# Designing a nanobody against an Actinoplanes anti-anti-sigma factor

The target was an anti-anti-sigma factor from Actinoplanes, possibly a single domain of it.

Target sequence: MPGSRLHVRSRHTWIGGFRIAVVQVSGDVDADGVQVLRAALLHALGRDAVVRCDLSGVGFFGAAGANTLAAAGLQAVEAGRRLELCGVHGVTRRVLVIAGLDRVLPIVE

Starting nanobody, numbered sequentially like the target: DVQLVESGGGLVQPGGSLRLSCAASESISDIPLSAWYRQGPGEQRELVAVILLGGFTYYADSVKGRFTISRDNAKNMVYLLMSNLRPEDTAVYYCNRNMQPPWGQGTQVTVSS

Every structure and every effect on binding described here came from computer prediction, and none was measured.

## 1. Asn98Arg

We began in the binder's CDR3 with Asn98Arg, which was predicted to bind more weakly than the starting design. The asparagine had only grazed the target's Val104, and the arginine merely brushed Leu74 instead. A long, charged side chain had perhaps arrived beside a hydrophobic surface with nothing to pair with.

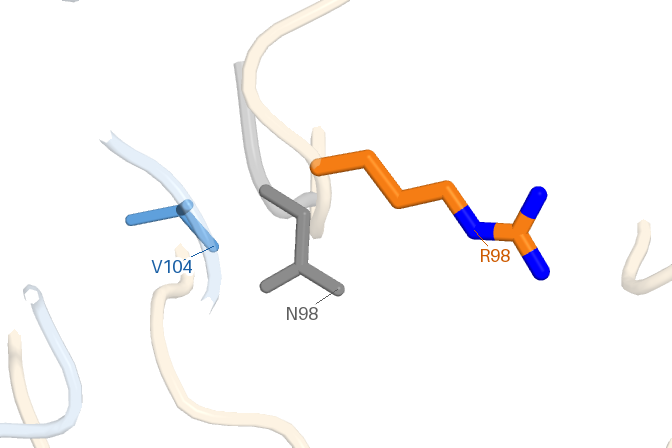
Asn98Arg near the target's Val104, with the old side chain in gray, the new one in orange and target residues in blue. Dashes in these pictures mark polar contacts in a single prediction; a bond that most other predictions lack is treated as absent in the text.

## 2. Leu53Tyr

Leu53Tyr, in CDR2, was predicted to bind far worse. The leucine had rested on the target's Ala99, and their backbones had shared a hydrogen bond. Tyrosine still touched Ala99, reached Gly100 and hydrogen-bonded to Arg103, but the backbone bond was gone.

The binder's Pro32, Leu33 and Met99 also all came off the target's Val104, while only Asn98 settled onto it. The bulky ring had probably made its new contacts by disturbing the wider fit. The starting design remained the incumbent, the best so far.

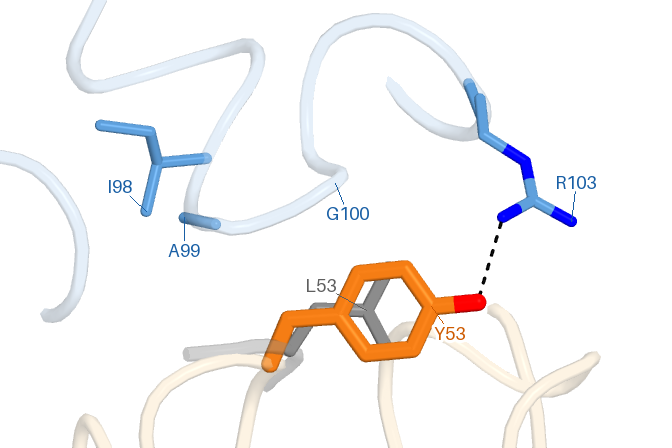
Leu53Tyr with the target's Ile98, Ala99, Gly100 and Arg103.

## 3. Gly54His

One position further along CDR2, Gly54His was predicted to bind more tightly. Glycine, having no side chain, had hardly reached the target's Ile98. Histidine lay against that residue and formed a hydrogen bond to its backbone. Its ring offers both a flat surface and polar nitrogens, which plausibly suited a spot where a hydrophobic side chain adjoined an available backbone group. This variant became the incumbent.

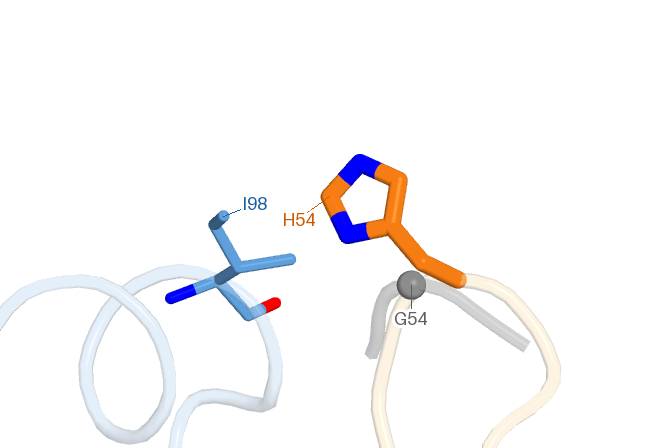
Gly54His beside the target's Ile98.

## 4. Leu33Met

With His54 in place, Leu33Met in CDR1 gave a variant predicted to bind worse. Leucine had sat against the target's Leu74 and Val104. Methionine kept both and added Ala70, but the binder's Met99 gave up Ala70 and picked up Val77. The longer chain may simply have displaced its neighbour, so that the apparent gain was really a reshuffle.

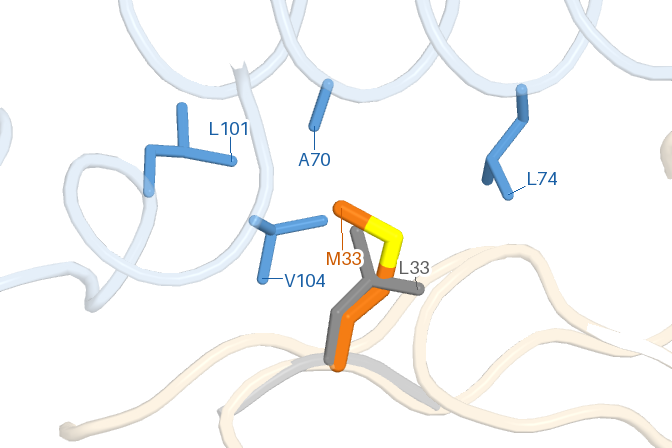
Leu33Met among the target's Ala70, Leu74, Leu101 and Val104.

## 5. Leu52Met

The same exchange in CDR2, Leu52Met, was predicted to bind better. Methionine preserved the leucine's contacts with the target's Ala70, Ala99 and Leu101 and extended to Asn67. Elsewhere, the binder's Asn98 came to rest on Val104. Here there seemed to be room for a flexible, unbranched chain to cover more surface without evicting anything. The new incumbent carried Leu52Met + Gly54His.

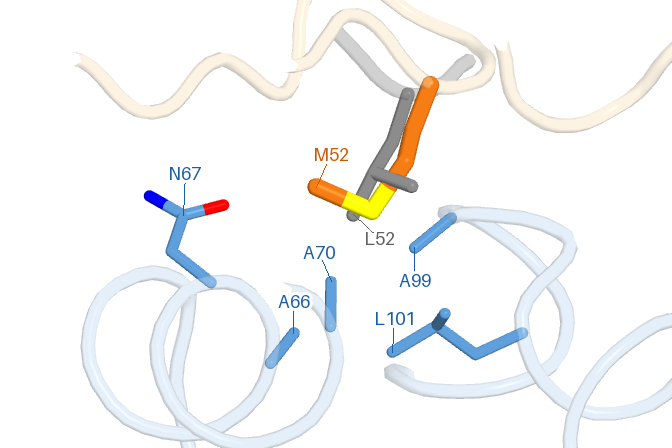
Leu52Met with the target's Ala66, Asn67, Ala70, Ala99 and Leu101.

## 6. Leu53Ile

Back at position 53, Leu53Ile was predicted to bind more weakly than this incumbent. The leucine by now lay against the target's Ala99 and Gly100, and isoleucine touched both of them as well as Ile98. Yet, like tyrosine, it lost the backbone hydrogen bond to Ala99. Isoleucine branches right next to the main chain, which may have nudged the loop out of the geometry that bond required.

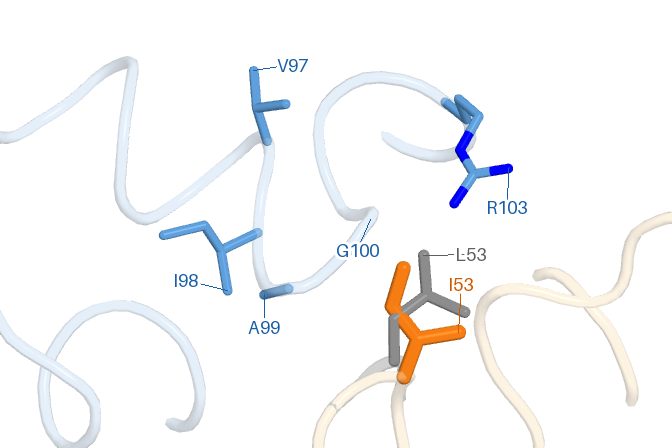
Leu53Ile alongside the target's Val97, Ile98, Ala99, Gly100 and Arg103.

## 7. Pro32Leu

Predicted binding was far weaker with Pro32Leu in CDR1. The proline had nestled against the target's Gly100, Arg103 and Val104. With leucine there, the nanobody could not be placed on the target reliably, leaving no new contacts to interpret. Proline restricts the backbone, so the loop may have lost a useful shape without getting anything in return.

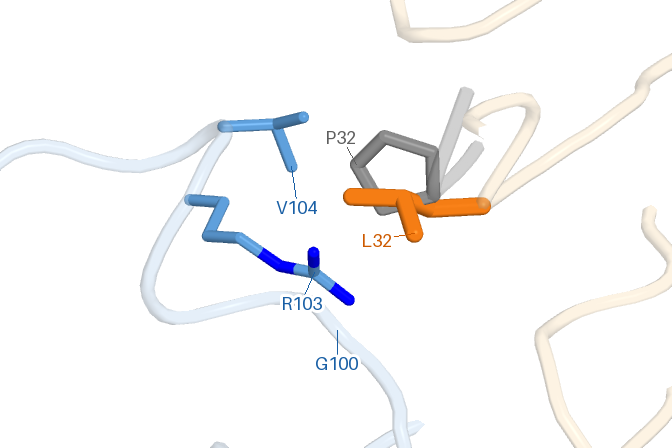
Pro32Leu near the target's Gly100, Arg103 and Val104.

## 8. Ala35Gly

Ala35Gly removed just a methyl group from the end of CDR1, and the variant was predicted to bind far worse. That methyl had pressed on the target's Leu74, whereas glycine kept no consistent contact. The binder's Leu33, Tyr37, Leu47, Val50 and Met99 also gathered around Leu74 in the incumbent, so the mutation probably opened a gap in a hydrophobic pocket. Glycine may have loosened the local backbone too.

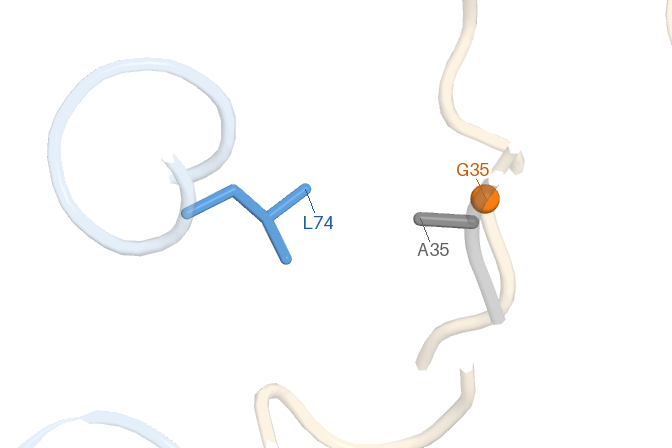
Ala35Gly facing the target's Leu74.

## 9. Leu53Val

Shortening a CDR2 side chain with Leu53Val led to weaker predicted binding. Valine held on to the target's Ala99 but lost Gly100 and, once again, the backbone hydrogen bond. Tyrosine, isoleucine and valine differed in size and in what they touched, yet all gave up that same bond. The simplest reading was that leucine's shape let the two backbones meet.

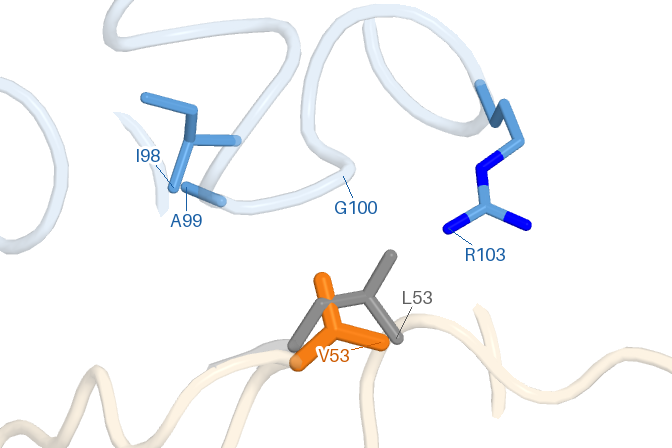
Leu53Val with the target's Ile98, Ala99, Gly100 and Arg103.

## 10. Thr57Pro

The Thr57Pro variant, also in CDR2, was predicted to bind much more weakly. Threonine had used its backbone to hydrogen-bond with the target's Asn67, which proline only skimmed. Proline has no backbone NH to donate and fits poorly in many strand positions, either of which could have cost the bond.

The effects spread. Although the binder's Met52 gained the target's Ala66, Leu33 left Val104, Leu53 stopped resting on Ala99, and a salt bridge from Asp30 to Arg103 broke.

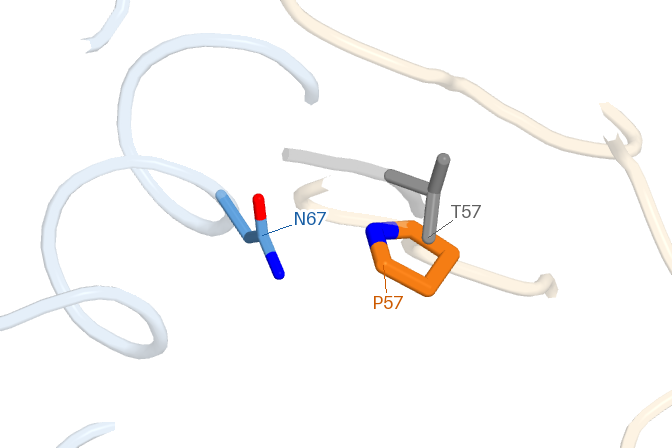
Thr57Pro next to the target's Asn67.

## 11. Tyr58Leu

Next door, Tyr58Leu was predicted to bind worse. Tyrosine had lain on the target's Ala71, and leucine touched both Ala71 and Asn67. Further away, the binder's Asp30 lost its salt bridge and Asn98 slipped off Val104. The local contacts did not explain the decline, though a broad aromatic ring may have seated the nanobody against this helix better than leucine could.

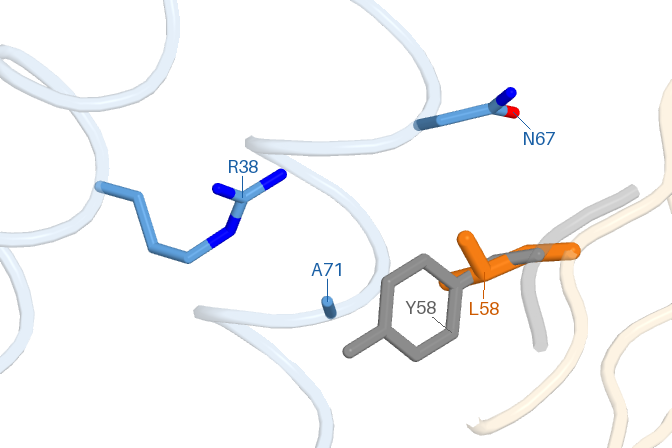
Tyr58Leu with the target's Arg38, Asn67 and Ala71.

## 12. Asp30Asn

Asp30Asn, in CDR1, was predicted to bind about as well as the incumbent, which stayed in place. Removing the charge reduced the salt bridge with the target's Arg103 to a glancing contact, and the binder's Asn98 also left Val104. Salt bridges exposed to water often contribute little, and that may have been true here. This also suggested that losing the bridge had not been the main trouble in variants 10 and 11.

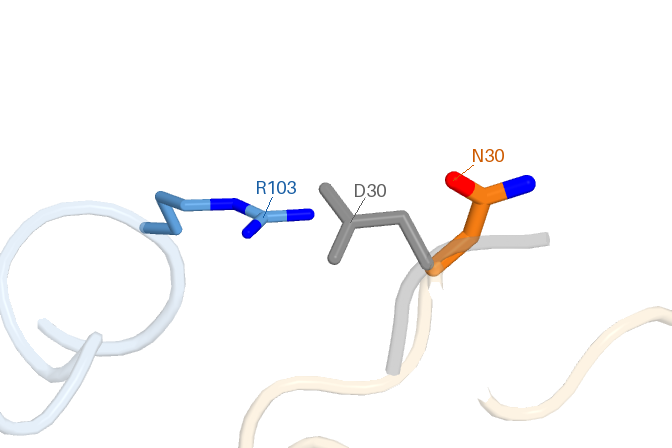
Asp30Asn opposite the target's Arg103.

## 13. Met99Phe

In CDR3, Met99Phe was predicted to bind far more weakly. Methionine had fitted among the target's Ala70, Gly73, Leu74, Val104 and Leu105. Phenylalanine traded Ala70 for Val77 and kept the rest, which looked harmless enough. But the binder's Ala35 lost Leu74, Leu33 lost Val104, and the Asp30 salt bridge disappeared. The rigid ring probably acted as a wedge, holding its neighbours away where methionine could bend to fit.

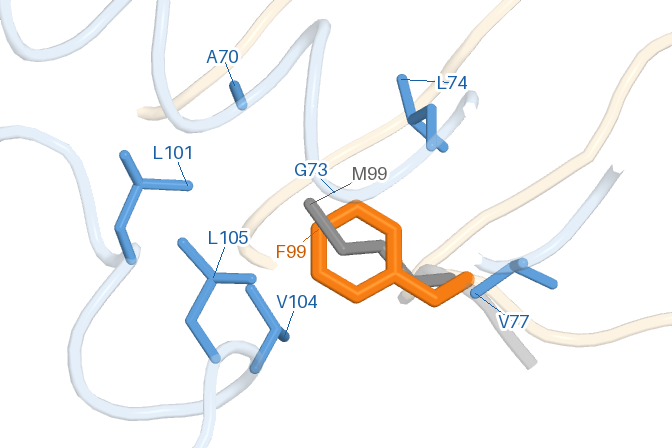
Met99Phe amid the target's Ala70, Gly73, Leu74, Val77, Leu101, Val104 and Leu105.

## 14. Tyr58Arg

Putting a charge into CDR2 with Tyr58Arg gave far worse predicted binding. The tyrosine had covered the target's Ala71, but the arginine variant had no dependable binding arrangement, so any explanation was tentative. Like leucine, arginine lacked the aromatic ring. It also brought a positive charge toward a small hydrophobic patch with the target's Arg38 nearby, which might account for the larger drop.

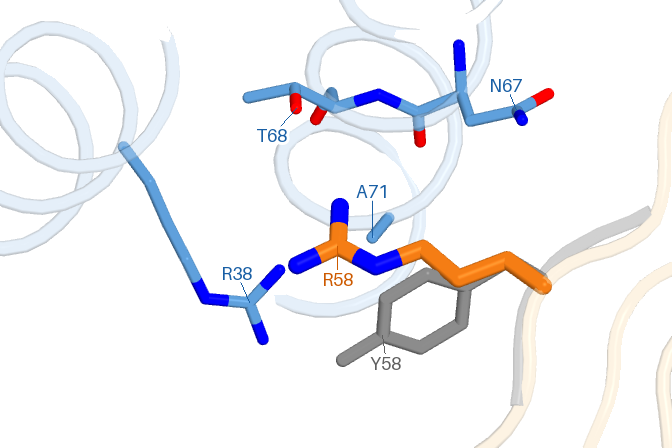
Tyr58Arg, laid onto the incumbent's pose, with the target's Arg38, Asn67, Thr68 and Ala71.

## 15. Phe56Thr

Phe56Thr, another CDR2 mutation, was predicted to bind far less tightly. The phenylalanine had spanned the target's Ala63, Ala66, Val95, Ile98 and Ala99, a hydrophobic patch drawn from separate helices. With threonine, no trustworthy complex emerged. A small, partly polar side chain presumably could not cover that surface, suggesting that the ring had been an anchor.

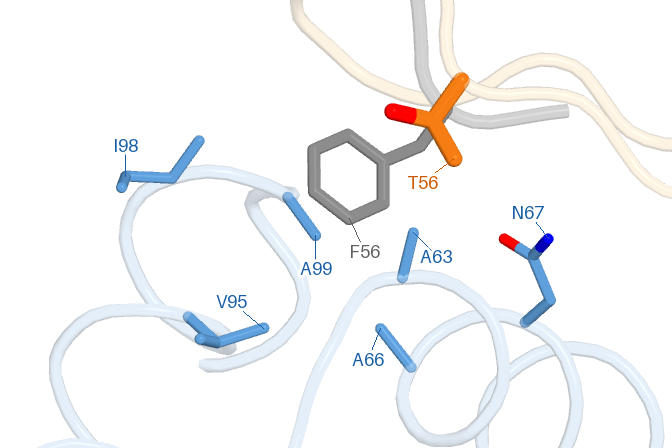
Phe56Thr with the target's Ala63, Ala66, Asn67, Val95, Ile98 and Ala99.

## 16. Leu33Asn

Returning to CDR1, we came to Leu33Asn, for which predicted binding was much worse. Asparagine retained the leucine's contact with the target's Val104 but lost Leu74. The two side chains have similar outlines, but an amide needs hydrogen-bond partners that these hydrophobic residues were unlikely to supply. Together with the methionine result, this suggested that the position needed both leucine's nonpolar character and its compact shape.

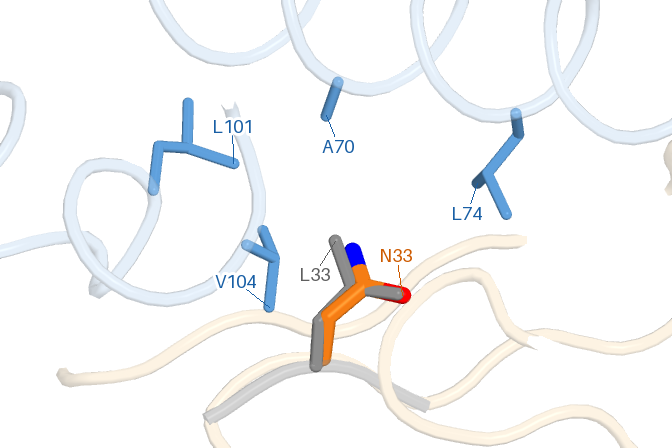
Leu33Asn among the target's Ala70, Leu74, Leu101 and Val104.

## 17. Phe56Ile

Phe56Ile kept this CDR2 position hydrophobic and was predicted to bind more weakly. Of the whole patch that phenylalanine had covered, isoleucine reached only the target's Ala99. The binder's Tyr58 gained Asn67, while Leu33 lost Val104. The decline was milder than with threonine, so a nonpolar side chain probably helped, but spanning the patch seemed to take the breadth of a ring.

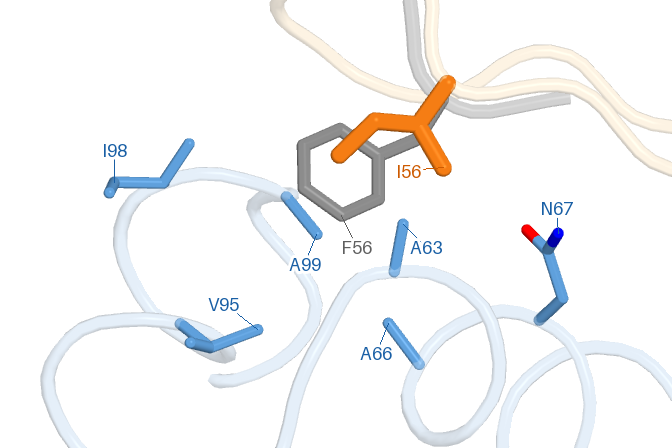
Phe56Ile against the target's Ala63, Ala66, Asn67, Val95, Ile98 and Ala99.

## 18. Pro32Tyr

Pro32Tyr, in CDR1, left predicted binding essentially unchanged, and the incumbent was retained. Tyrosine gave up the proline's contact with the target's Gly100, stayed against Arg103 and Val104, and added a hydrogen bond to Arg103. Meanwhile, the binder's Asp30 lost its salt bridge and Leu33 left Val104. Proline was therefore not indispensable. Tyrosine's ring and hydroxyl may have offset the losses by engaging the arginine in a way leucine could not.

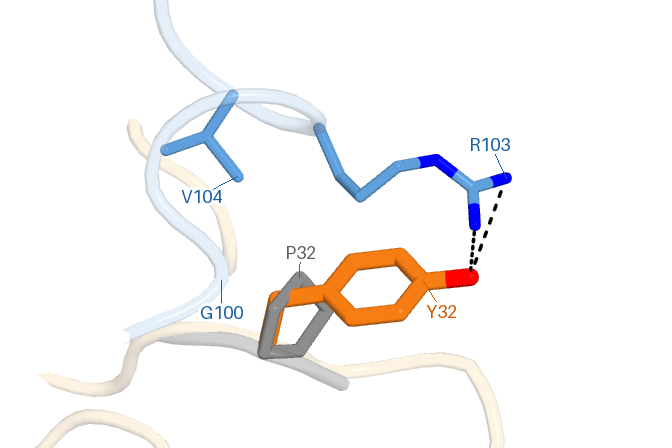
Pro32Tyr near the target's Gly100, Arg103 and Val104.

## What the target wanted from a binder

The best design overall was variant 5, carrying Leu52Met + Gly54His. It had a confidently modelled interface and was predicted to bind far better than the starting nanobody.

Final sequence: DVQLVESGGGLVQPGGSLRLSCAASESISDIPLSAWYRQGPGEQRELVAVIMLHGFTYYADSVKGRFTISRDNAKNMVYLLMSNLRPEDTAVYYCNRNMQPPWGQGTQVTVSS

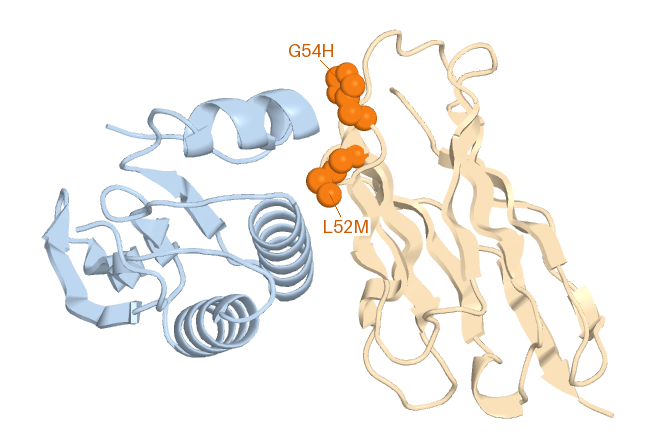
The final complex, with the target in pale blue, the binder in pale orange and the side chains that differ from the start as orange spheres.

The predictions favored a snug hydrophobic fit around the target's Leu74 and Val104, using a compact leucine at binder position 33, alanine's methyl at 35 and a flexible methionine at 99. The binder's Tyr37, Leu47 and Val50 completed the surroundings of Leu74, and Arg45 paired with the target's Glu78, though these were never varied.

In CDR2, the predictions favored methionine at 52 reaching toward the target's Asn67, histidine at 54 engaging Ile98, and aromatic rings at 56 and 58 covering largely alanine-lined helical surfaces. They also favored keeping the backbone hydrogen bonds from the binder's Leu53 to the target's Ala99 and from Thr57 to Asn67. Near the target's Arg103 there was more latitude: aspartate or asparagine served at binder position 30, and proline or tyrosine, but not leucine, at 32.

The changes to avoid, on these predictions, were polar or charged side chains against the hydrophobic patches, gaps or extra bulk around Leu74, and replacements that cost a backbone hydrogen bond. New contacts were favored when the existing fit survived them.